Biochemist: What are we starting from, and how does it sit?
The target, bacterial glucose-1-phosphate adenylyltransferase: MHETLTVILAGGMGSRLAPLTQDRAKPAVPFGGKYRIIDFTLSNCLHSGLRRILVLTQYKSHSLQKHLRDGWSIFNPELGEYITAVPPQMRKGETWYEGTADAIYQNLWLLTRSEAKYVVVLSGDHIYRMDYKPMLQQHKKTGADLTIACMKVLVEEASSFGVMDTDESRKIVSFQEKPTEPPTLADDPDKSLASMGIYIFSMDALTKALEDDALNERSSHDFGHDIILALSTVRKCMPISWF
The starting nanobody, numbered sequentially along its chain: DVQLVESGGGLVQAGGSLRVSCAASGRTSSIVAMGWFRQAPGKEREFVAAIIWEVGDTYYADSVKGRFTISRDSAKNTVYLQMNSLKPEDTAVYYCAAANFAMSSQLGRASSYHYWGQGTQVTVSS

Computed backbone of the complex, before any changes:
């Protein structure tokens, strides 16, 4: 039974990666070089047993759809496995998504029809190797609304990340996206706690938070600014057994 | 841990060529990207080139594009920087760097890299 749905946010790839994709070295791998960065995330998903994957984009994705079909065809639809590129939804006749939360909110119908209990949210432009199973196990065991994968970074470099604070119970109490004056760790004033852009939500908590946020006209519809602190239990995960 | 050791630096005349190497050892299986930075006397460390290990995609600073080539030998866990048409302004200590997590848009930032070598001096005489 598939209790986990994976959502890969590829929306930022189009505008930032277009000049880079024109200058990339010719790929030596059969999957095509243009989308090779997302293949890191897809490979992590396969190795972690995540076999139901939605790839949300902010632009036309015919070449991405072809890449996914041609390069990632190992998914078995008879077992309910899939990888699907999902273009933007224009529910009001308006333009592209307004933020990370809005991207998922516009596609809530896909999430609810999956009947998944857990939603893994990933970025398609991050380069790392990770087994998501331990993080998913922690999320299930703690019963958290949200679990965020974190790493320690030097404070002078932390402005490139979502940066957070925790309380004594390891609950996240502050989240700042790309802060100009990043907070530091109480036990290490040279370091900040940075988000890796890897999230596990309980489906019910995510659905409620997004529906509530959509009714809030003052919201910027962003996970870091508007969603994370509205959830009752948000926990960090420090991926320590990478290999 | 990961250890990085650069080699191949030296003195070369303007217009010449030089290849520097960086061998990685230790827990190298987690490395996803490697790069080169340089620091001239009195200047900030600056990005030169990067390579994404598994897929071979390469990235270059504008000041070296077309003259420098980054490459890898996966069997030896080694990255190379081939420097052609060298100029006196290329004189610097060249540092090898490696990352086990990176954002593709941030490969030019020193903060993206978690492991650093000791550096190798490249001097280009006029």
């Amino acid at each position: 039974m598939h209790e986990t749905l994976t959502v890969i946010l590829a929306g930022g790839m189009g505008s930032r990666l277009a000049p880079l994709t024109q200058d990339r070295a010719k790929p030596a791998v059969p999957f095509g070089g243009k989308y090779r960065i997302i293949d890191f995330t897809l490979s992590n998903c396969l190795h972690s047993g995540l076999r139901r994957i939605l790839v949300l984009t902010q632009y036309k994705s015919h070449s991405l759809q072809k890449h996914l079909r041609d390069g990632w065809s190992i998914f078995n639809p008879e077992l309910g496995e899939y990888i699907t590129a999902v273009p933007p939804q224009m529910r009001k006749g308006e333009t592209w998504y307004e933020g990370t939360a809005d991207a998922i909110y516009q596609n809530l119908w896909l999430l609810t029809r999956s009947e998944a209990k857990y939603v893994v949210v990933l970025s398609g432009d991050h380069i790392y190797r990770m087994d998501y199973k331990p993080m998913l196990q922690q999320h299930k065991k703690t019963g958290a609304d949200l679990t965020i994968a974190c790493m320690k970074v030097l404070v002078e470099e932390a402005s490139s990340f979502g940066v957070m604070d925790t309380d004594e119970s390891r609950k996240i109490v502050s989240f700042q996206e790309k802060p100009t004056e990043p907070p530091t760790l109480a036990d290490d004033p040279d370091k900040s706690l940075a988000s890796m852009g890897i999230y596990i939500f309980s489906m019910d908590a995510l659905t409620k938070a997004l529906e509530d946020d959509a009714l809030n006209e003052r919201s910027s519809h962003d996970f870091g600014h508007d969603i994370i602190l509205a959830l009752s239990t948000v926990r960090k995960c420090m991926p320590i057994s990478w290999f | 841990d990961v250890q990085l050791v650069e080699s191949g630096g030296g003195l070369v005349q303007a217009g010449g060529s030089l290849r520097v190497s960086c061998a990685a050892s230790g827990r190298t299986s987690s490395i996803v990207a490697m790069g080169w930075f340089r620091q001239a006397p009195g200047k900030e460390r600056e990005f030169v080139a990067a390579i994404i290990w598994e897929v071979g995609d390469t990235y270059y600073a504008d000041s070296v594009k077309g003259r420098f080539t980054i490459s890898r030998d996966s069997a030896k866990n080694t990255v190379y920087l081939q420097m052609n048409s060298l100029k006196p302004e290329d004189t610097a200590v060249y540092y090898c760097a490696a990352a086990n997590f990176a954002m593709s848009s941030q490969l030019g930032r020193a903060s993206s890299y978690h492991y650093w070598g000791q550096g190798t001096q490249v001097t280009v005489s006029s």

Structural biologist: Every structure and effect here comes from a computed assessment of the interface, not from measurement. The nanobody's CDR3 runs along a target loop, with Ala102 and Ser104 making backbone hydrogen bonds to the target's Ile127 and Asp125. CDR2 covers the target's Phe40, and its Glu54 forms a salt bridge with the target's Arg129, which CDR1 also contacts.

Biochemist: The first trial is A102V. For binding, is that an upgrade or a downgrade?

Structural biologist: A predicted upgrade. Valine keeps alanine's backbone hydrogen bond to the target's Ile127 and also rests against that residue. The added nonpolar contact probably explains the gain. This variant becomes the parent sequence.

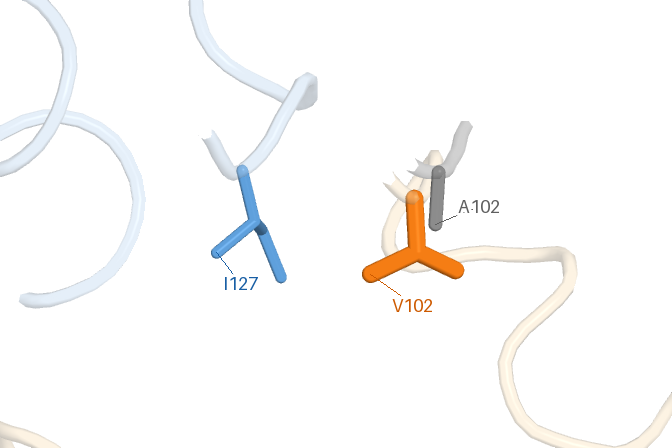
A102V beside the target's Ile127, with the old side chain gray, the new one orange and target residues blue. Each close-up shows one of several predicted models, with close polar atoms joined by dashes; the discussion ignores those that don't recur across predictions.

Biochemist: What happens to binding with N100Y and S105D, both in CDR3?

Structural biologist: It is predicted to go up, and both join the parent sequence. Tyr100, like the asparagine, only grazes the target's Ile127 and Tyr128, and position 105 has no steady partner before or after. The pose shifts, but the contacts don't explain the gain.

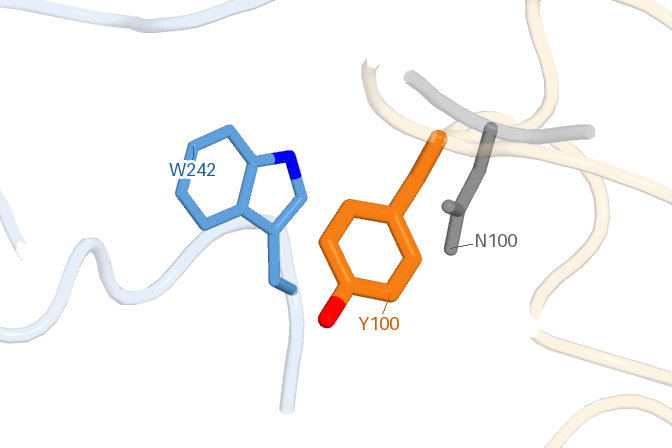
N100Y near the target's Trp242.

Biochemist: Does M103S compromise recognition of the target?

Structural biologist: No, predicted recognition is essentially unaffected. Met103 lies against the target's His126 and Phe161, whereas serine merely brushes Asp125 and His126 in a shifted pose. The methionine's contacts seem dispensable, but with nothing gained, it stays.

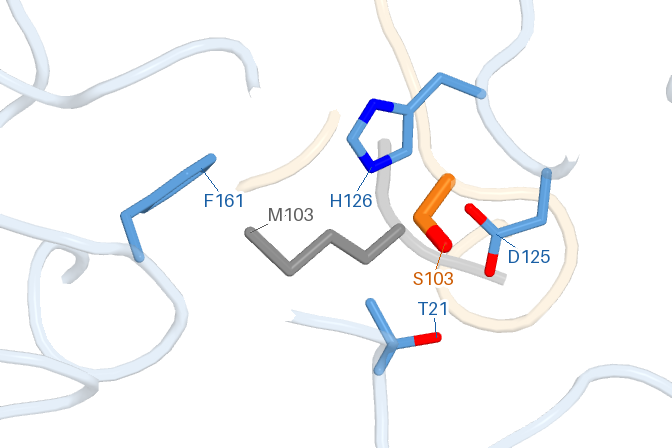
M103S with the target's Asp125, His126 and Phe161.

Biochemist: True or false: Y100M with S104V would boost affinity.

Structural biologist: False; predicted affinity goes down, so both are dropped. Position 100 remains in faint contact. Val104 keeps the backbone-to-backbone bond with the target's Asp125, but lacks the hydroxyl with which serine makes a second hydrogen bond to that backbone. That loss may outweigh the contacts CDR1 and CDR2 gain as the pose moves, though either substitution could be responsible.

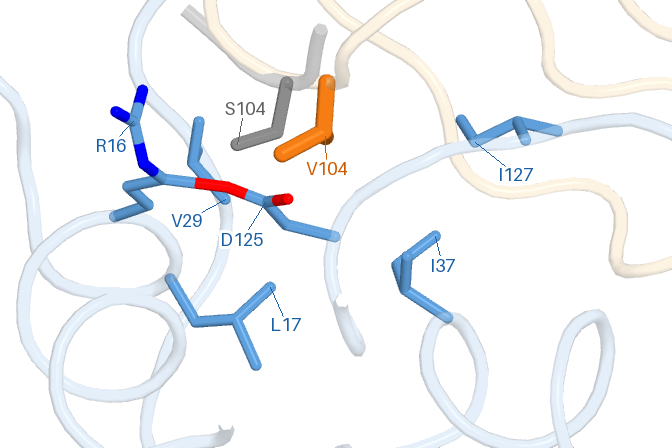
S104V with the target's Ile37, Asp125 and Ile127.

Biochemist: In CDR2, are I52Y and V55L together an upgrade or a downgrade?

Structural biologist: A downgrade in the model, and neither is kept. Ile52 touches the target's Phe40 and Ile127; tyrosine retains only Ile127. Position 55 trades the target's Arg36 for Phe40. The binder's Tyr59 reaches the target's Ala28, but Ser104 loses its second hydrogen bond. Perhaps the extra bulk nudges the nanobody out of place.

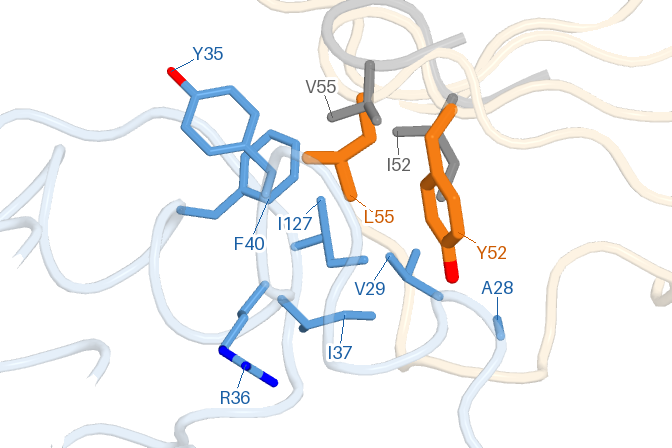
I52Y and V55L with the target's Arg36, Phe40 and Ile127.

Biochemist: What happens to binding with S111Q, in CDR3?

Structural biologist: It likely stays put. Ser111 hydrogen-bonds to the target's Glu157, while glutamine touches it without that bond. The pose adjusts, bringing the binder's Ser104 snugly against the target's Asp125, which may compensate. The parent sequence keeps serine.

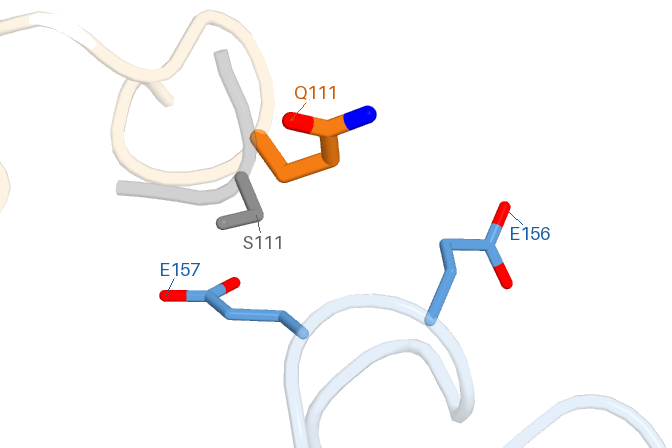
S111Q with the target's Glu156 and Glu157.

Biochemist: Do S30Y in CDR1 and R109S in CDR3 compromise recognition?

Structural biologist: No, modelled recognition improves, and both enter the parent sequence. Ser30 has no steady partner, but tyrosine reaches the target's Phe243, a natural match for an aromatic ring. Shortening Arg109 gives up only a glancing contact with the target's Ser160. Ser104 also settles against the target's Asp125 as the pose shifts. This trial can't divide the credit.

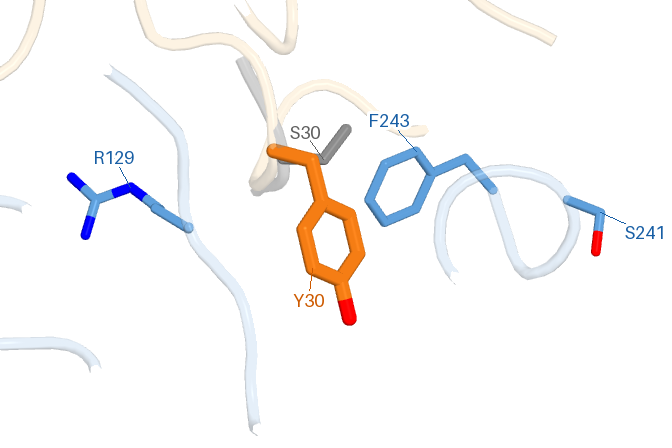
S30Y with the target's Arg129, Ser241 and Phe243.

Biochemist: True or false: M103S with D105S would boost affinity.

Structural biologist: False; predicted affinity stays about level, and the parent sequence stands. Position 103 again loses its hold on the target's His126 and Phe161. Asp105, which now has a salt bridge with the target's Arg16, becomes a serine with no steady partner. Ser104 also loosens against the target's Asp125. The salt bridge seems to add little, perhaps because water competes for both charges.

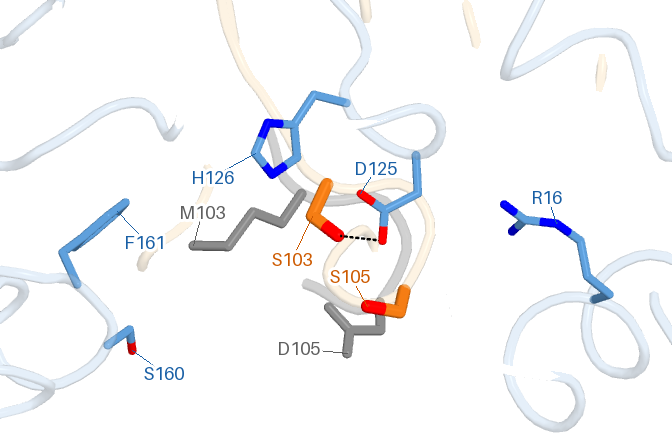
M103S and D105S with the target's Arg16, His126 and Phe161.

Biochemist: Y30S and Y100N restore two starting residues. Upgrade or downgrade?

Structural biologist: A computed downgrade, so both tyrosines stay. In the parent sequence, Tyr30 leans on the target's Phe243, and Tyr100 now lies against its Ile240. The small polar replacements only skim the surface. Losing one or both nonpolar contacts is the likely cost.

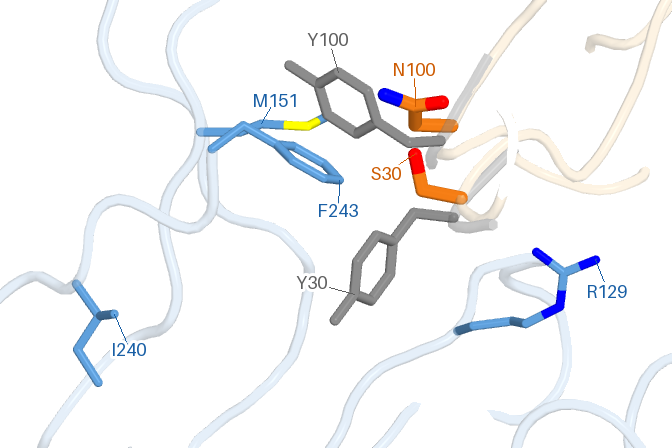
Y30S and Y100N with the target's Arg129, Ile240 and Phe243.

Biochemist: What happens to binding with Y30N alone?

Structural biologist: It is expected to stay put, and the parent sequence is unchanged. Asparagine gives up the target's Phe243 and just grazes Trp242, so the ring at position 30 appears optional. That points toward Tyr100 as the costlier loss in the previous trial, although serine and asparagine need not behave alike.

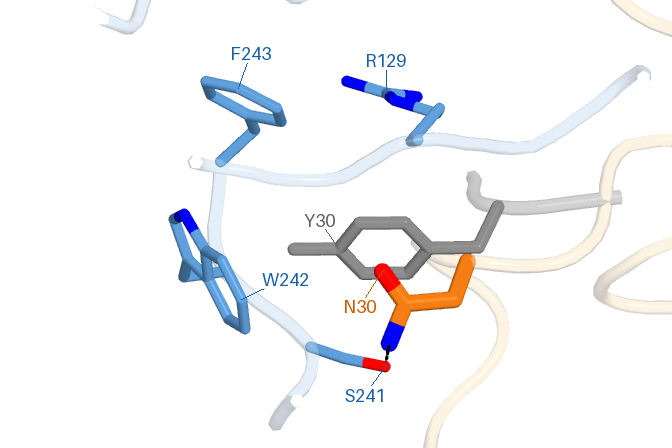
Y30N with the target's Trp242 and Phe243.

Biochemist: Do D57T in CDR2 and S104D compromise recognition?

Structural biologist: Yes, predicted recognition is compromised, and both are discarded. Threonine forfeits Asp57's salt bridge with the target's Arg36. Asp104 gains one with the target's Lys34, but loses serine's second hydrogen bond and puts a negative charge beside the target's Asp125. Repulsion, the lost bonds or both could account for it.

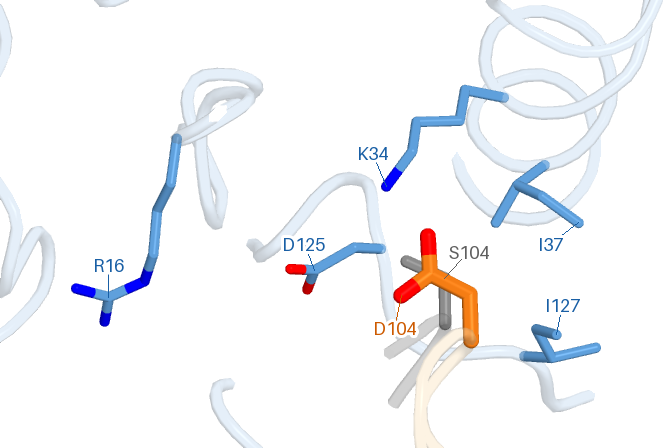
S104D with the target's Lys34, Ile37 and Asp125.

Biochemist: True or false: Y30A with S104K would boost affinity.

Structural biologist: False; modelled affinity goes down, and neither is adopted. Alanine loses the target's Phe243. Lys104 keeps the backbone bond and touches the target's Ile37 and Asp125, but forms no salt bridge and lacks serine's second bond. The pose also moves. Since position 30 tolerates asparagine, I suspect the lysine more.

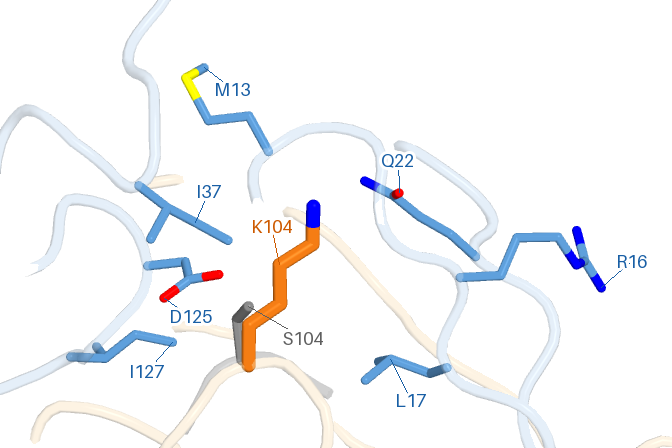
S104K with the target's Ile37, Asp125 and Ile127.

Biochemist: Are F101V and S104H, both in CDR3, an upgrade or a downgrade?

Structural biologist: A large predicted downgrade, so the parent sequence holds. Phe101 nestles among the target's His126, Tyr128, Met151 and Met196. The smaller valine loses His126 and Met196, though it picks up Trp242. His104 meets the target's Val29, Ile37 and Ile127 but makes neither hydrogen bond to Asp125. The pose shifts, and Met103 leaves the target's Phe161. CDR3 plausibly loses two anchors at once.

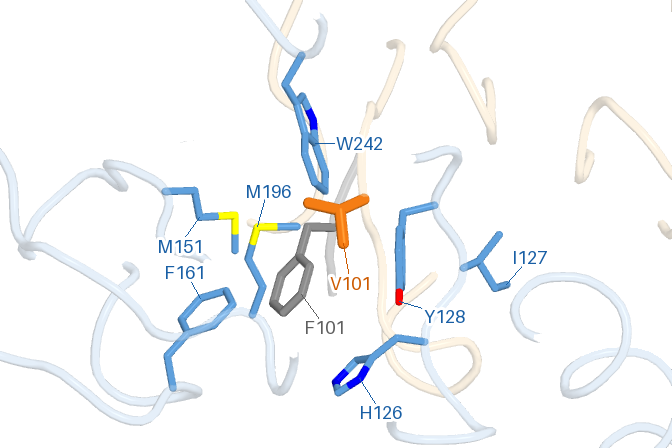
F101V with the target's His126, Tyr128, Met151, Met196 and Trp242.

Biochemist: What happens to binding with S111Y?

Structural biologist: It likely stays put, so serine remains. Tyrosine keeps the contact with the target's Glu157 and adds Glu156, but these acidic side chains probably offer a ring little reward.

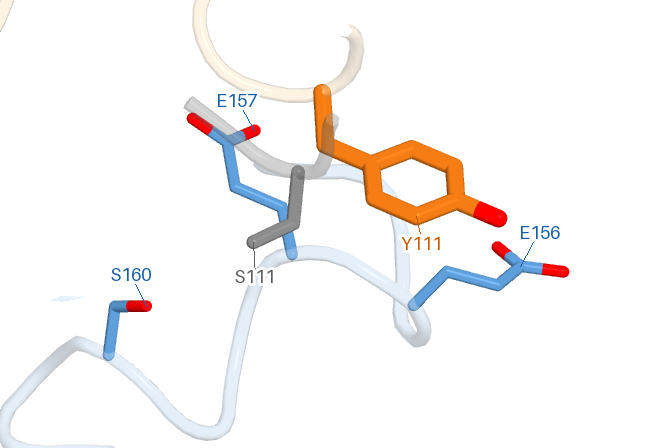
S111Y with the target's Glu156, Glu157 and Ser160.

Biochemist: Which design comes out best?

Structural biologist: The one carrying S30Y, N100Y, A102V, S105D and R109S. It is predicted to bind far better than the start, with a confidently modelled interface.
Its sequence: DVQLVESGGGLVQAGGSLRVSCAASGRTSYIVAMGWFRQAPGKEREFVAAIIWEVGDTYYADSVKGRFTISRDSAKNTVYLQMNSLKPEDTAVYYCAAAYFVMSDQLGSASSYHYWGQGTQVTVSS

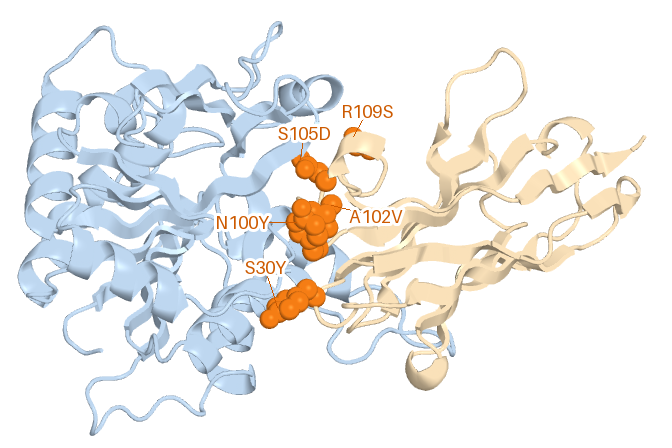
The final complex, with the target pale blue, the binder pale orange and side chains that differ from the start as orange spheres.

Biochemist: So what does this target want from a binder?

Structural biologist: The predictions favor a CDR3 hydrogen-bonded to the target's backbone at Asp125 and Ile127. Valine at binder position 102 is the only gain traced to a single substitution. Paired trials suggest keeping an aromatic ring at 101 for the target's His126, Tyr128 and nearby methionines, tyrosine at 100 for its Ile240, and a small, hydrogen-bonding serine at 104. In CDR2, the favored design has compact nonpolar residues at 52 and 55, with Glu54 and Asp57 facing the target's Arg129 and Arg36. Binder positions 30, 103, 105 and 111 appear more forgiving.

The models argue against enlarging 52 and 55 together, and against larger or charged residues at 104, where every replacement fares worse, though always alongside a second substitution.